The starting design is an antibody Fv that has no reliable modelled position on its target, an ArsR family transcriptional regulator. All structures and outcomes here are computed, with nothing measured in the lab.

Target: MCNDVSCKPPEDVPPNWLRLRNFVRALRFPTRWLIIRYIGNGSRSTREIYEYLIKKGEQLTKSGLYYHLSELKNAGIIEVAGYIEEGGGAPEKVWRLKTKKIVINLLETEEAGD

Starting design: VH: QVQLQESGPGLVKPSETLSLTCTVSGFSVSDDVWHWVRQAPGKGLEWLGVIDDEGDTAYNTPFTSRLTISVDTSKNQFSLKLSSVTAADTAVYYCARIYDPANPHWGQGTLVTVSS VL: EIVLTQSPDFQSVTPKEKVTITCRASQSVVFALHWYQQKPDQSPKLLIKHANELMSGIPSRFSGSGSGTDFTLTINSLEAEDAATYYCQQILSDPITFGQGTKLEIK

Computed backbone of the complex, before any changes:
Amino acid sequence: MCNDVSCKPPEDVPPNWLRLRNFVRALRFPTRWLIIRYIGNGSRSTREIYEYLIKKGEQLTKSGLYYHLSELKNAGIIEVAGYIEEGGGAPEKVWRLKTKKIVINLLETEEAGD
Amino acid sequence: QVQLQESGPGLVKPSETLSLTCTVSGFSVSDDVWHWVRQAPGKGLEWLGVIDDEGDTAYNTPFTSRLTISVDTSKNQFSLKLSSVTAADTAVYYCARIYDPANPHWGQGTLVTVSS
Amino acid sequence: EIVLTQSPDFQSVTPKEKVTITCRASQSVVFALHWYQQKPDQSPKLLIKHANELMSGIPSRFSGSGSGTDFTLTINSLEAEDAATYYCQQILSDPITFGQGTKLEIK
């Protein structure tokens, strides 16, 4: 059976299906929606995001926050916008939304400029 | 290729401090979150703690008074110190990169025996 | 602390049979549940992330299901090489915790 790049099955799977699947997997955690809304149209450091979530009553540690941030980044929802130095440690990552809207075209495959 | 390698003494006397180092290759230690996990002989896995890319730590509750995790960026290493050890601390100690779902990595483990 | 309870603790299984291992969490972990395989004198190997996402290089006979508090690891046709101890792990909340383990042996 075919197991190389010329096989039909990868070319039969629409890119929008894979994109939708990845977004669904990333967004199925309620905490991640709080993170997205708190970042909003600006940027937030990891520490700011952590303190916000604790204030909202979330039961997580800073290491648990990295789990959520990593998943959002890998899905292309957030990105590192820069670094800040707070004096006394390693530079702190600053996060921004990479996308603010998800649009999935059900009737056709994704095309450039569409 | 990320690789994790534990090193340190295999034998530690009771009441002394267990000290281990994990050397990270193929990735910068300052760019991720790093964990220590141990496993006593014939027993299950026990999470000890974590250090993040900003140097902040979190420790499992039984270890909060005895455990220190730190990073040495110049050597691309992170370390564990566990004070006041007893025979109950005899275990295989693993360093690990747990939260990267694309590339989870565990060291090979190093046995530390606490004995007179 | 989120307690993970696996069942069974031990199972002796004939090759080619279907094996089911369960993991129950004391509170919801949503999908933040991983399955590891550990063979003697080896480090744990991640099989399945996020309850049901099979890791690259893991045989398709392994599958995972569940969400919230109840999770299942399935081996659809056991091979001799699958004799190992299996652990579930939650990564939603510190302390990160593991199930007590399920040891599979070949009859």

Numbering runs sequentially along each chain, and the parent sequence is the best design so far.

## Design 1

The light-chain A32V + D94N variant is predicted to bind less tightly than the parent sequence, which stays. The substitutions enlarge a CDR-L1 side chain and neutralize a CDR-L3 acid, but neither antibody docks reliably, so contacts offer no explanation.

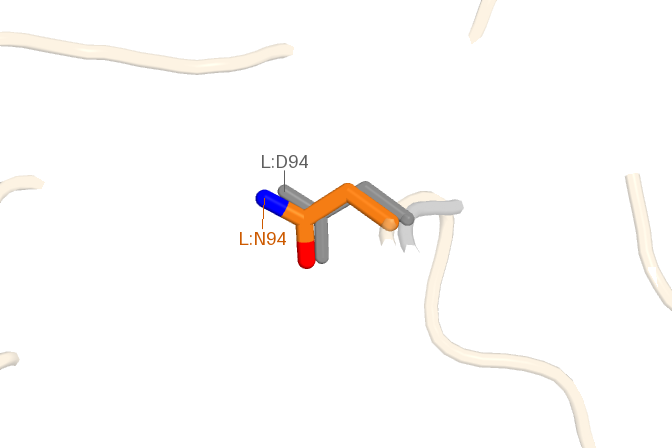
Light-chain D94N, with the old binder laid onto the new pose, has the old side chain gray and the new orange, while target residues, otherwise blue, are too distant to draw. Dashes in these pictures mark polar contacts in a single prediction; the text goes by what most predictions agree on, which may be fewer bonds.

## Design 2

It would seem that heavy-chain Y99S + light-chain N52D leaves predicted affinity far higher, and both carry forward. The antibody now settles in place, with Asp52 in CDR-L2 forming salt bridges to target Arg21 and Arg25. Ser99 in CDR-H3 only grazes target Ser63, Tyr66, Tyr67 and Ser70. Pairing an acid with two helical arginines plausibly helps, though neither substitution is tested alone.

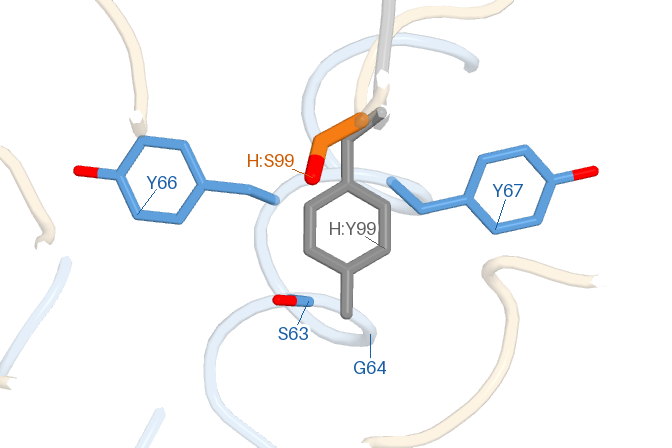
Heavy-chain Y99S is shown with target Ser63, Gly64, Tyr66 and Tyr67.

## Design 3

Computed against the parent sequence, heavy-chain H35N + light-chain V29W is strongly negative for binding. Heavy-chain His35 only brushes target Ser63, as light-chain Val29 does target Phe29, yet the variant has no dependable placement. Such faint contacts explain little; either residue may instead support its loop's shape.

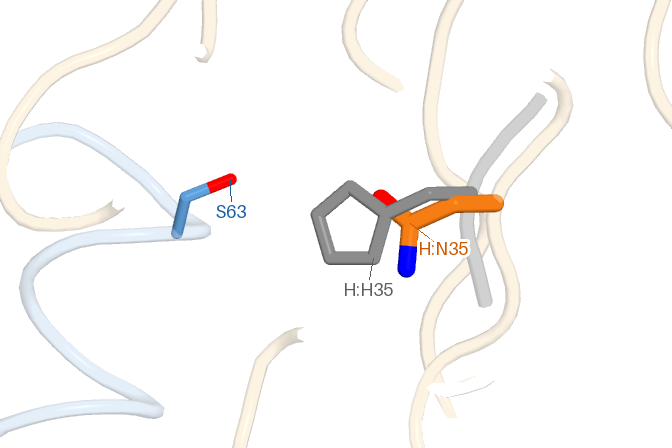
Heavy-chain H35N is shown with target Ser63.

## Design 4

In summary, heavy-chain D100Y + light-chain L92Y is a large predicted setback. In the parent sequence, heavy-chain Asp100 rests against target Ser70 and hydrogen-bonds to Asn74, while light-chain Leu92 lies against target Phe29 and Tyr67. Although the variant removes an acid near target Glu71, its docking becomes uncertain, perhaps because one or both tyrosines are too bulky.

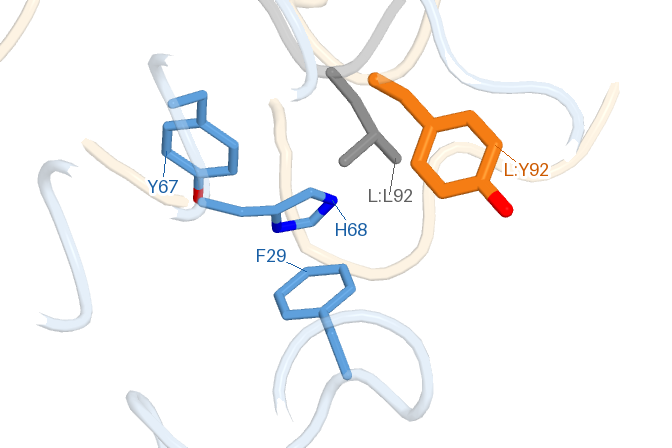
Light-chain L92Y is laid onto the parent sequence's pose beside target Phe29, Tyr67 and His68.

## Design 5

Heavy-chain V33I + P101A is likely a setback for modelled binding. Ile33 in CDR-H1 meets target Tyr66 as valine does, but Ala101 in CDR-H3 loses proline's contact with target Tyr67. Heavy-chain Glu54 also stops packing against target Arg47. Losing proline's surface and stiffness is a reasonable but unproven cause.

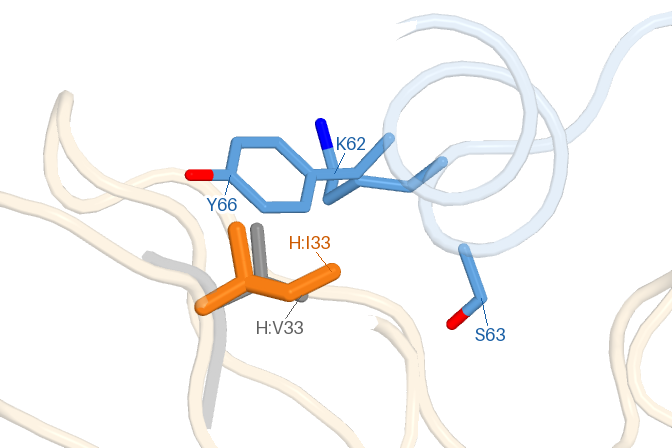
Heavy-chain V33I appears with target Lys62, Ser63 and Tyr66.

## Design 6

The complex with the light-chain D52E + L54D variant is predicted to be much weaker than with the parent sequence. In CDR-L2, Glu52 loses aspartate's salt bridges to target Arg21 and Arg25, and His50 loses its backbone hydrogen bond to that Arg25. Asp54, replacing a leucine with no steady partner, pairs with target Lys8 without making up the loss. Since glutamate keeps the charge, side-chain length may matter at position 52.

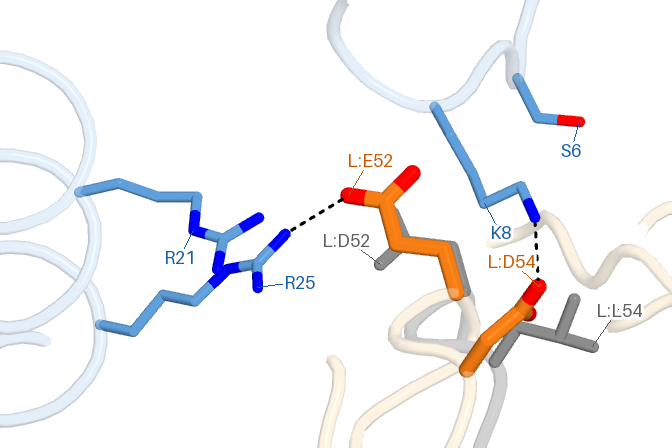
Light-chain D52E + L54D appears with target Ser6, Lys8, Arg21 and Arg25.

## Design 7

It would seem that heavy-chain S99Y + light-chain A32V raises computed affinity, giving a new parent sequence. Where serine only grazes, the restored tyrosine packs against target Ser63, Tyr66 and Tyr67 and makes a backbone hydrogen bond to Ser70. Valine keeps alanine's contact with target Tyr67 and adds Phe29. Heavy-chain Asp53 gains a salt bridge to target Lys93, though light-chain Leu92 leaves target Tyr67.

Fuller coverage of the target's aromatic rings probably helps. The result also suggests that serine was not needed for the gain in Design 2.

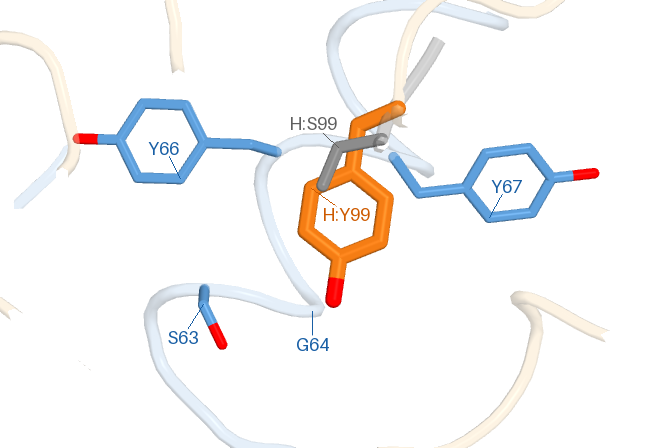
Heavy-chain S99Y is shown with target Ser63, Gly64, Tyr66 and Tyr67.

## Design 8

Computed against the parent sequence, heavy-chain D100F + light-chain E53M is sharply negative for binding. Heavy-chain Asp100 hydrogen-bonds to target Asn74, and light-chain Glu53 forms a salt bridge with target Arg25. Their nonpolar replacements can do neither, which may be why no clear binding mode remains.

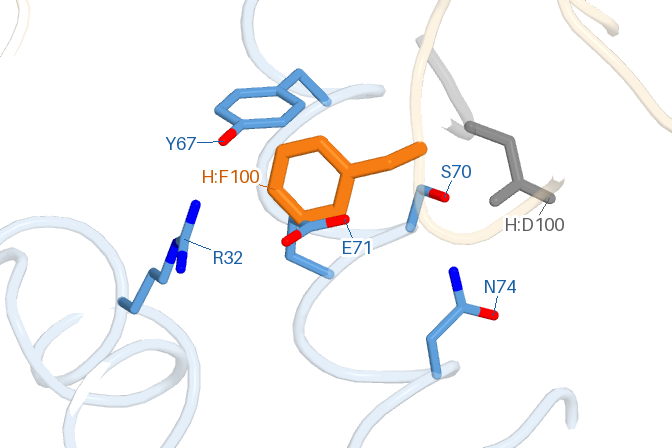
Heavy-chain D100F is laid onto the parent sequence's pose beside target Arg32, Tyr67, Ser70, Glu71 and Asn74.

## Design 9

Heavy-chain D52W + light-chain F31E amounts to a major predicted setback. Asp52 in CDR-H2 pairs with target Lys62 and hydrogen-bonds to Tyr66, while Phe31 in CDR-L1 lies across target Arg25, Arg28 and Phe29. The variant cannot be placed reliably. Tryptophan forfeits a charge pair, and glutamate may poorly replace a flat ring even beside arginines.

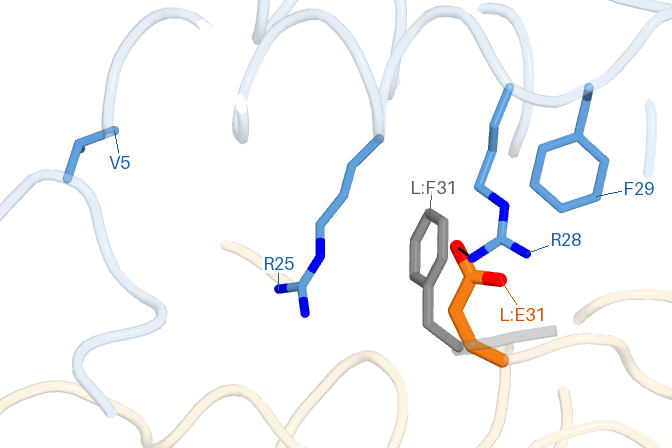
Light-chain F31E appears with target Val5, Arg25, Arg28 and Phe29.

## Design 10

Heavy-chain D52T + D53A is likely a setback for predicted affinity. Both aspartates hydrogen-bond to target Tyr66, and they pair with target Lys62 and Lys93 respectively. Threonine merely packs against target Ser63 and Tyr66, and alanine skims target Ala90. Heavy-chain Glu54 also loses its salt bridges to target Arg47 and Lys62, suggesting that this basic patch favors an acidic CDR-H2.

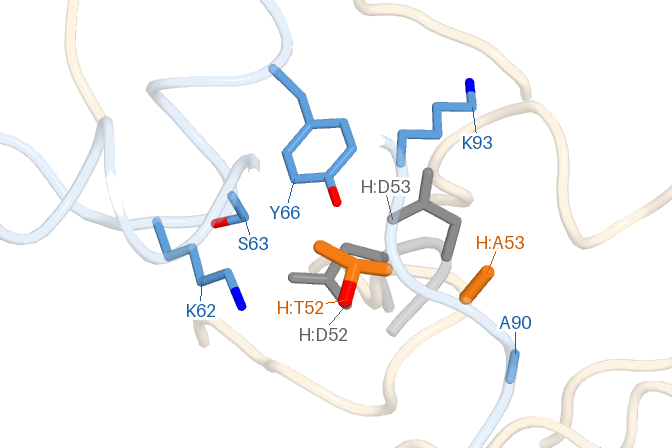
Heavy-chain D52T + D53A appears with target Lys62, Ser63, Tyr66, Ala90 and Lys93.

## Design 11

The heavy-chain D100K + light-chain D94F variant is expected to bind far less tightly than the parent sequence. Heavy-chain Asp100 hydrogen-bonds to target Asn74, and light-chain Asp94 to target Thr61 and Ser63. With both replaced, docking is uncertain. Lysine may be too long for its site, and phenylalanine's ring cannot supply those bonds.

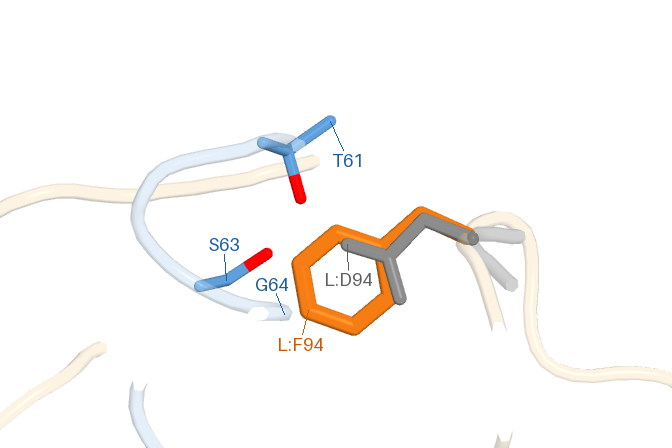
Light-chain D94F is laid onto the parent sequence's pose beside target Thr61, Ser63 and Gly64.

## Design 12

It would seem that light-chain F31D + D94W leaves modelled affinity much lower. The pair removes the ring covering target Arg25, Arg28 and Phe29 and puts bulk at the polar contact with target Thr61 and Ser63. No trustworthy placement emerges, and either change could be responsible.

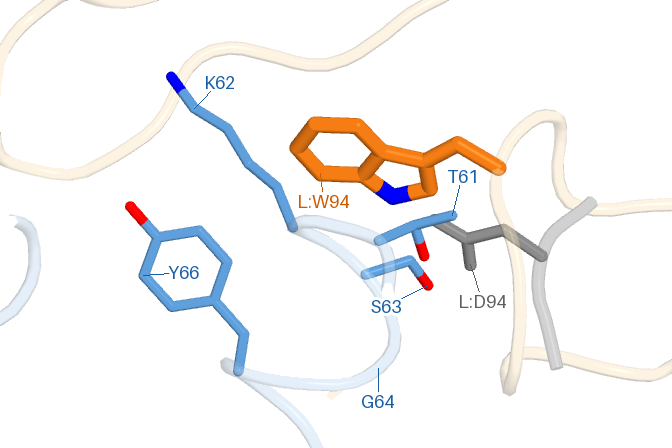
Light-chain D94W is shown with target Thr61, Lys62, Ser63, Gly64 and Tyr66.

## Design 13

Computed against the parent sequence, heavy-chain A58D + light-chain D94Q is positive for binding, and both are kept. Where alanine hardly reaches target Ser63, Asp58 in CDR-H2 hydrogen-bonds to it and contacts target Thr61. Light-chain Gln94 retains aspartate's hydrogen bonds to both residues and adds packing against the threonine. These two hydroxyl-bearing residues appear to welcome polar partners from both chains, though the credit cannot be divided.

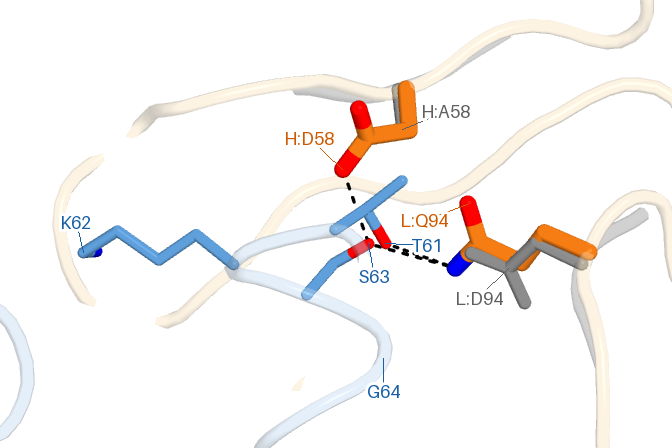
Heavy-chain A58D + light-chain D94Q appears with target Thr61, Lys62, Ser63 and Gly64.

## Design 14

In summary, heavy-chain D53K + light-chain V32G is a large computed setback. Lysine gives up aspartate's hydrogen bond and packing with target Tyr66, lying instead against target Ala90 and Glu92. Glycine loses valine's hold on target Phe29 and Tyr67. Loosening contacts with three aromatic residues at once probably explains the drop.

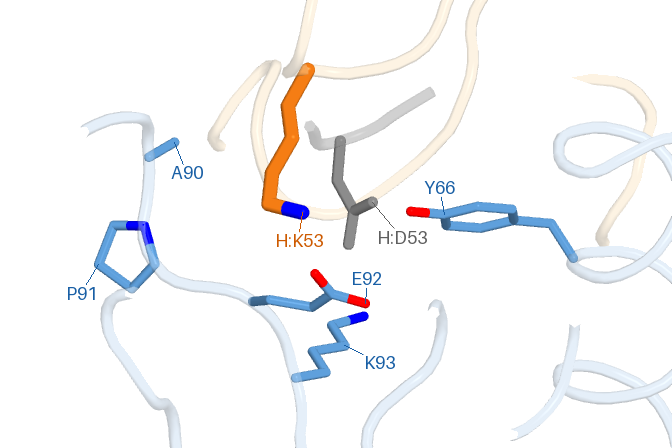
Heavy-chain D53K is shown with target Tyr66, Ala90, Pro91, Glu92 and Lys93.

## Design 15

Heavy-chain D31M + light-chain V32G is likely a setback for predicted binding. Met31 in CDR-H1 keeps the backbone hydrogen bond to target Lys93 but trades aspartate's hydrogen bond with target Tyr83 for packing. Glycine again loses target Phe29 and Tyr67. The drop is milder than in Design 14, suggesting that alongside this glycine, heavy-chain D31M costs less than D53K.

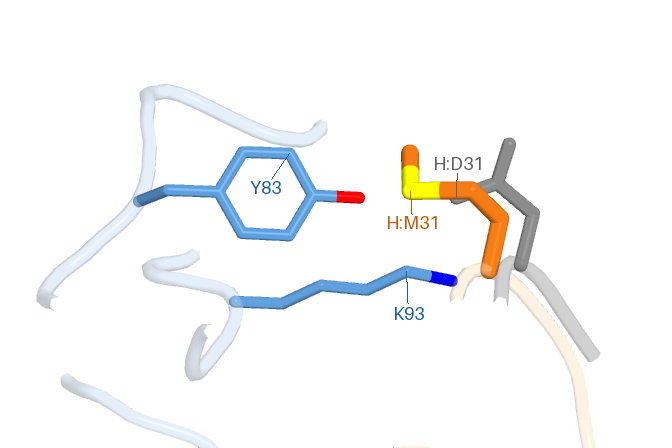
Heavy-chain D31M is shown with target Tyr83 and Lys93.

## What the target favors

Design 13 is the best overall, predicted to bind far better than the start. It carries heavy-chain A58D and light-chain A32V + N52D + D94Q.

Final design: VH: QVQLQESGPGLVKPSETLSLTCTVSGFSVSDDVWHWVRQAPGKGLEWLGVIDDEGDTDYNTPFTSRLTISVDTSKNQFSLKLSSVTAADTAVYYCARIYDPANPHWGQGTLVTVSS VL: EIVLTQSPDFQSVTPKEKVTITCRASQSVVFVLHWYQQKPDQSPKLLIKHADELMSGIPSRFSGSGSGTDFTLTINSLEAEDAATYYCQQILSQPITFGQGTKLEIK

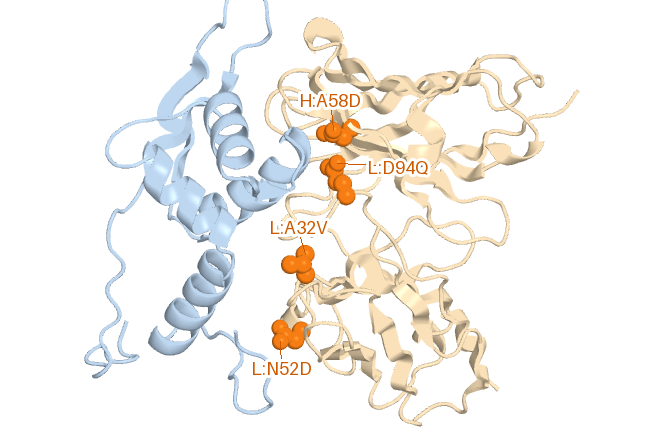
The final complex has the target pale blue, the binder pale orange, and side chains that differ from the start as orange spheres.

The predictions favor acids facing the target's two basic patches: light-chain Asp52 and Glu53 at target Arg21 and Arg25, and heavy-chain Asp52, Glu54 and Asp56 at target Arg47 and Lys62. Around target Phe29 and Tyr67 they favor aromatic and nonpolar packing, supplied by light-chain Phe31, Val32 and Leu92 and heavy-chain Tyr99 and Pro101. Hydrogen-bonding side chains complete the site: heavy-chain Asp53 at target Tyr66, heavy-chain Asp100 at target Ser70 and Asn74, and heavy-chain Asp58 with light-chain Gln94 at target Thr61 and Ser63.

Because the substitutions come in pairs, advice on single positions is inference. In the heavy chain, the predictions argue against stripping acids from CDR-H2 or putting large residues at position 100. In the light chain, they disfavor acids at 31, glycine at 32, a longer acid at 52 and aromatic rings at 94.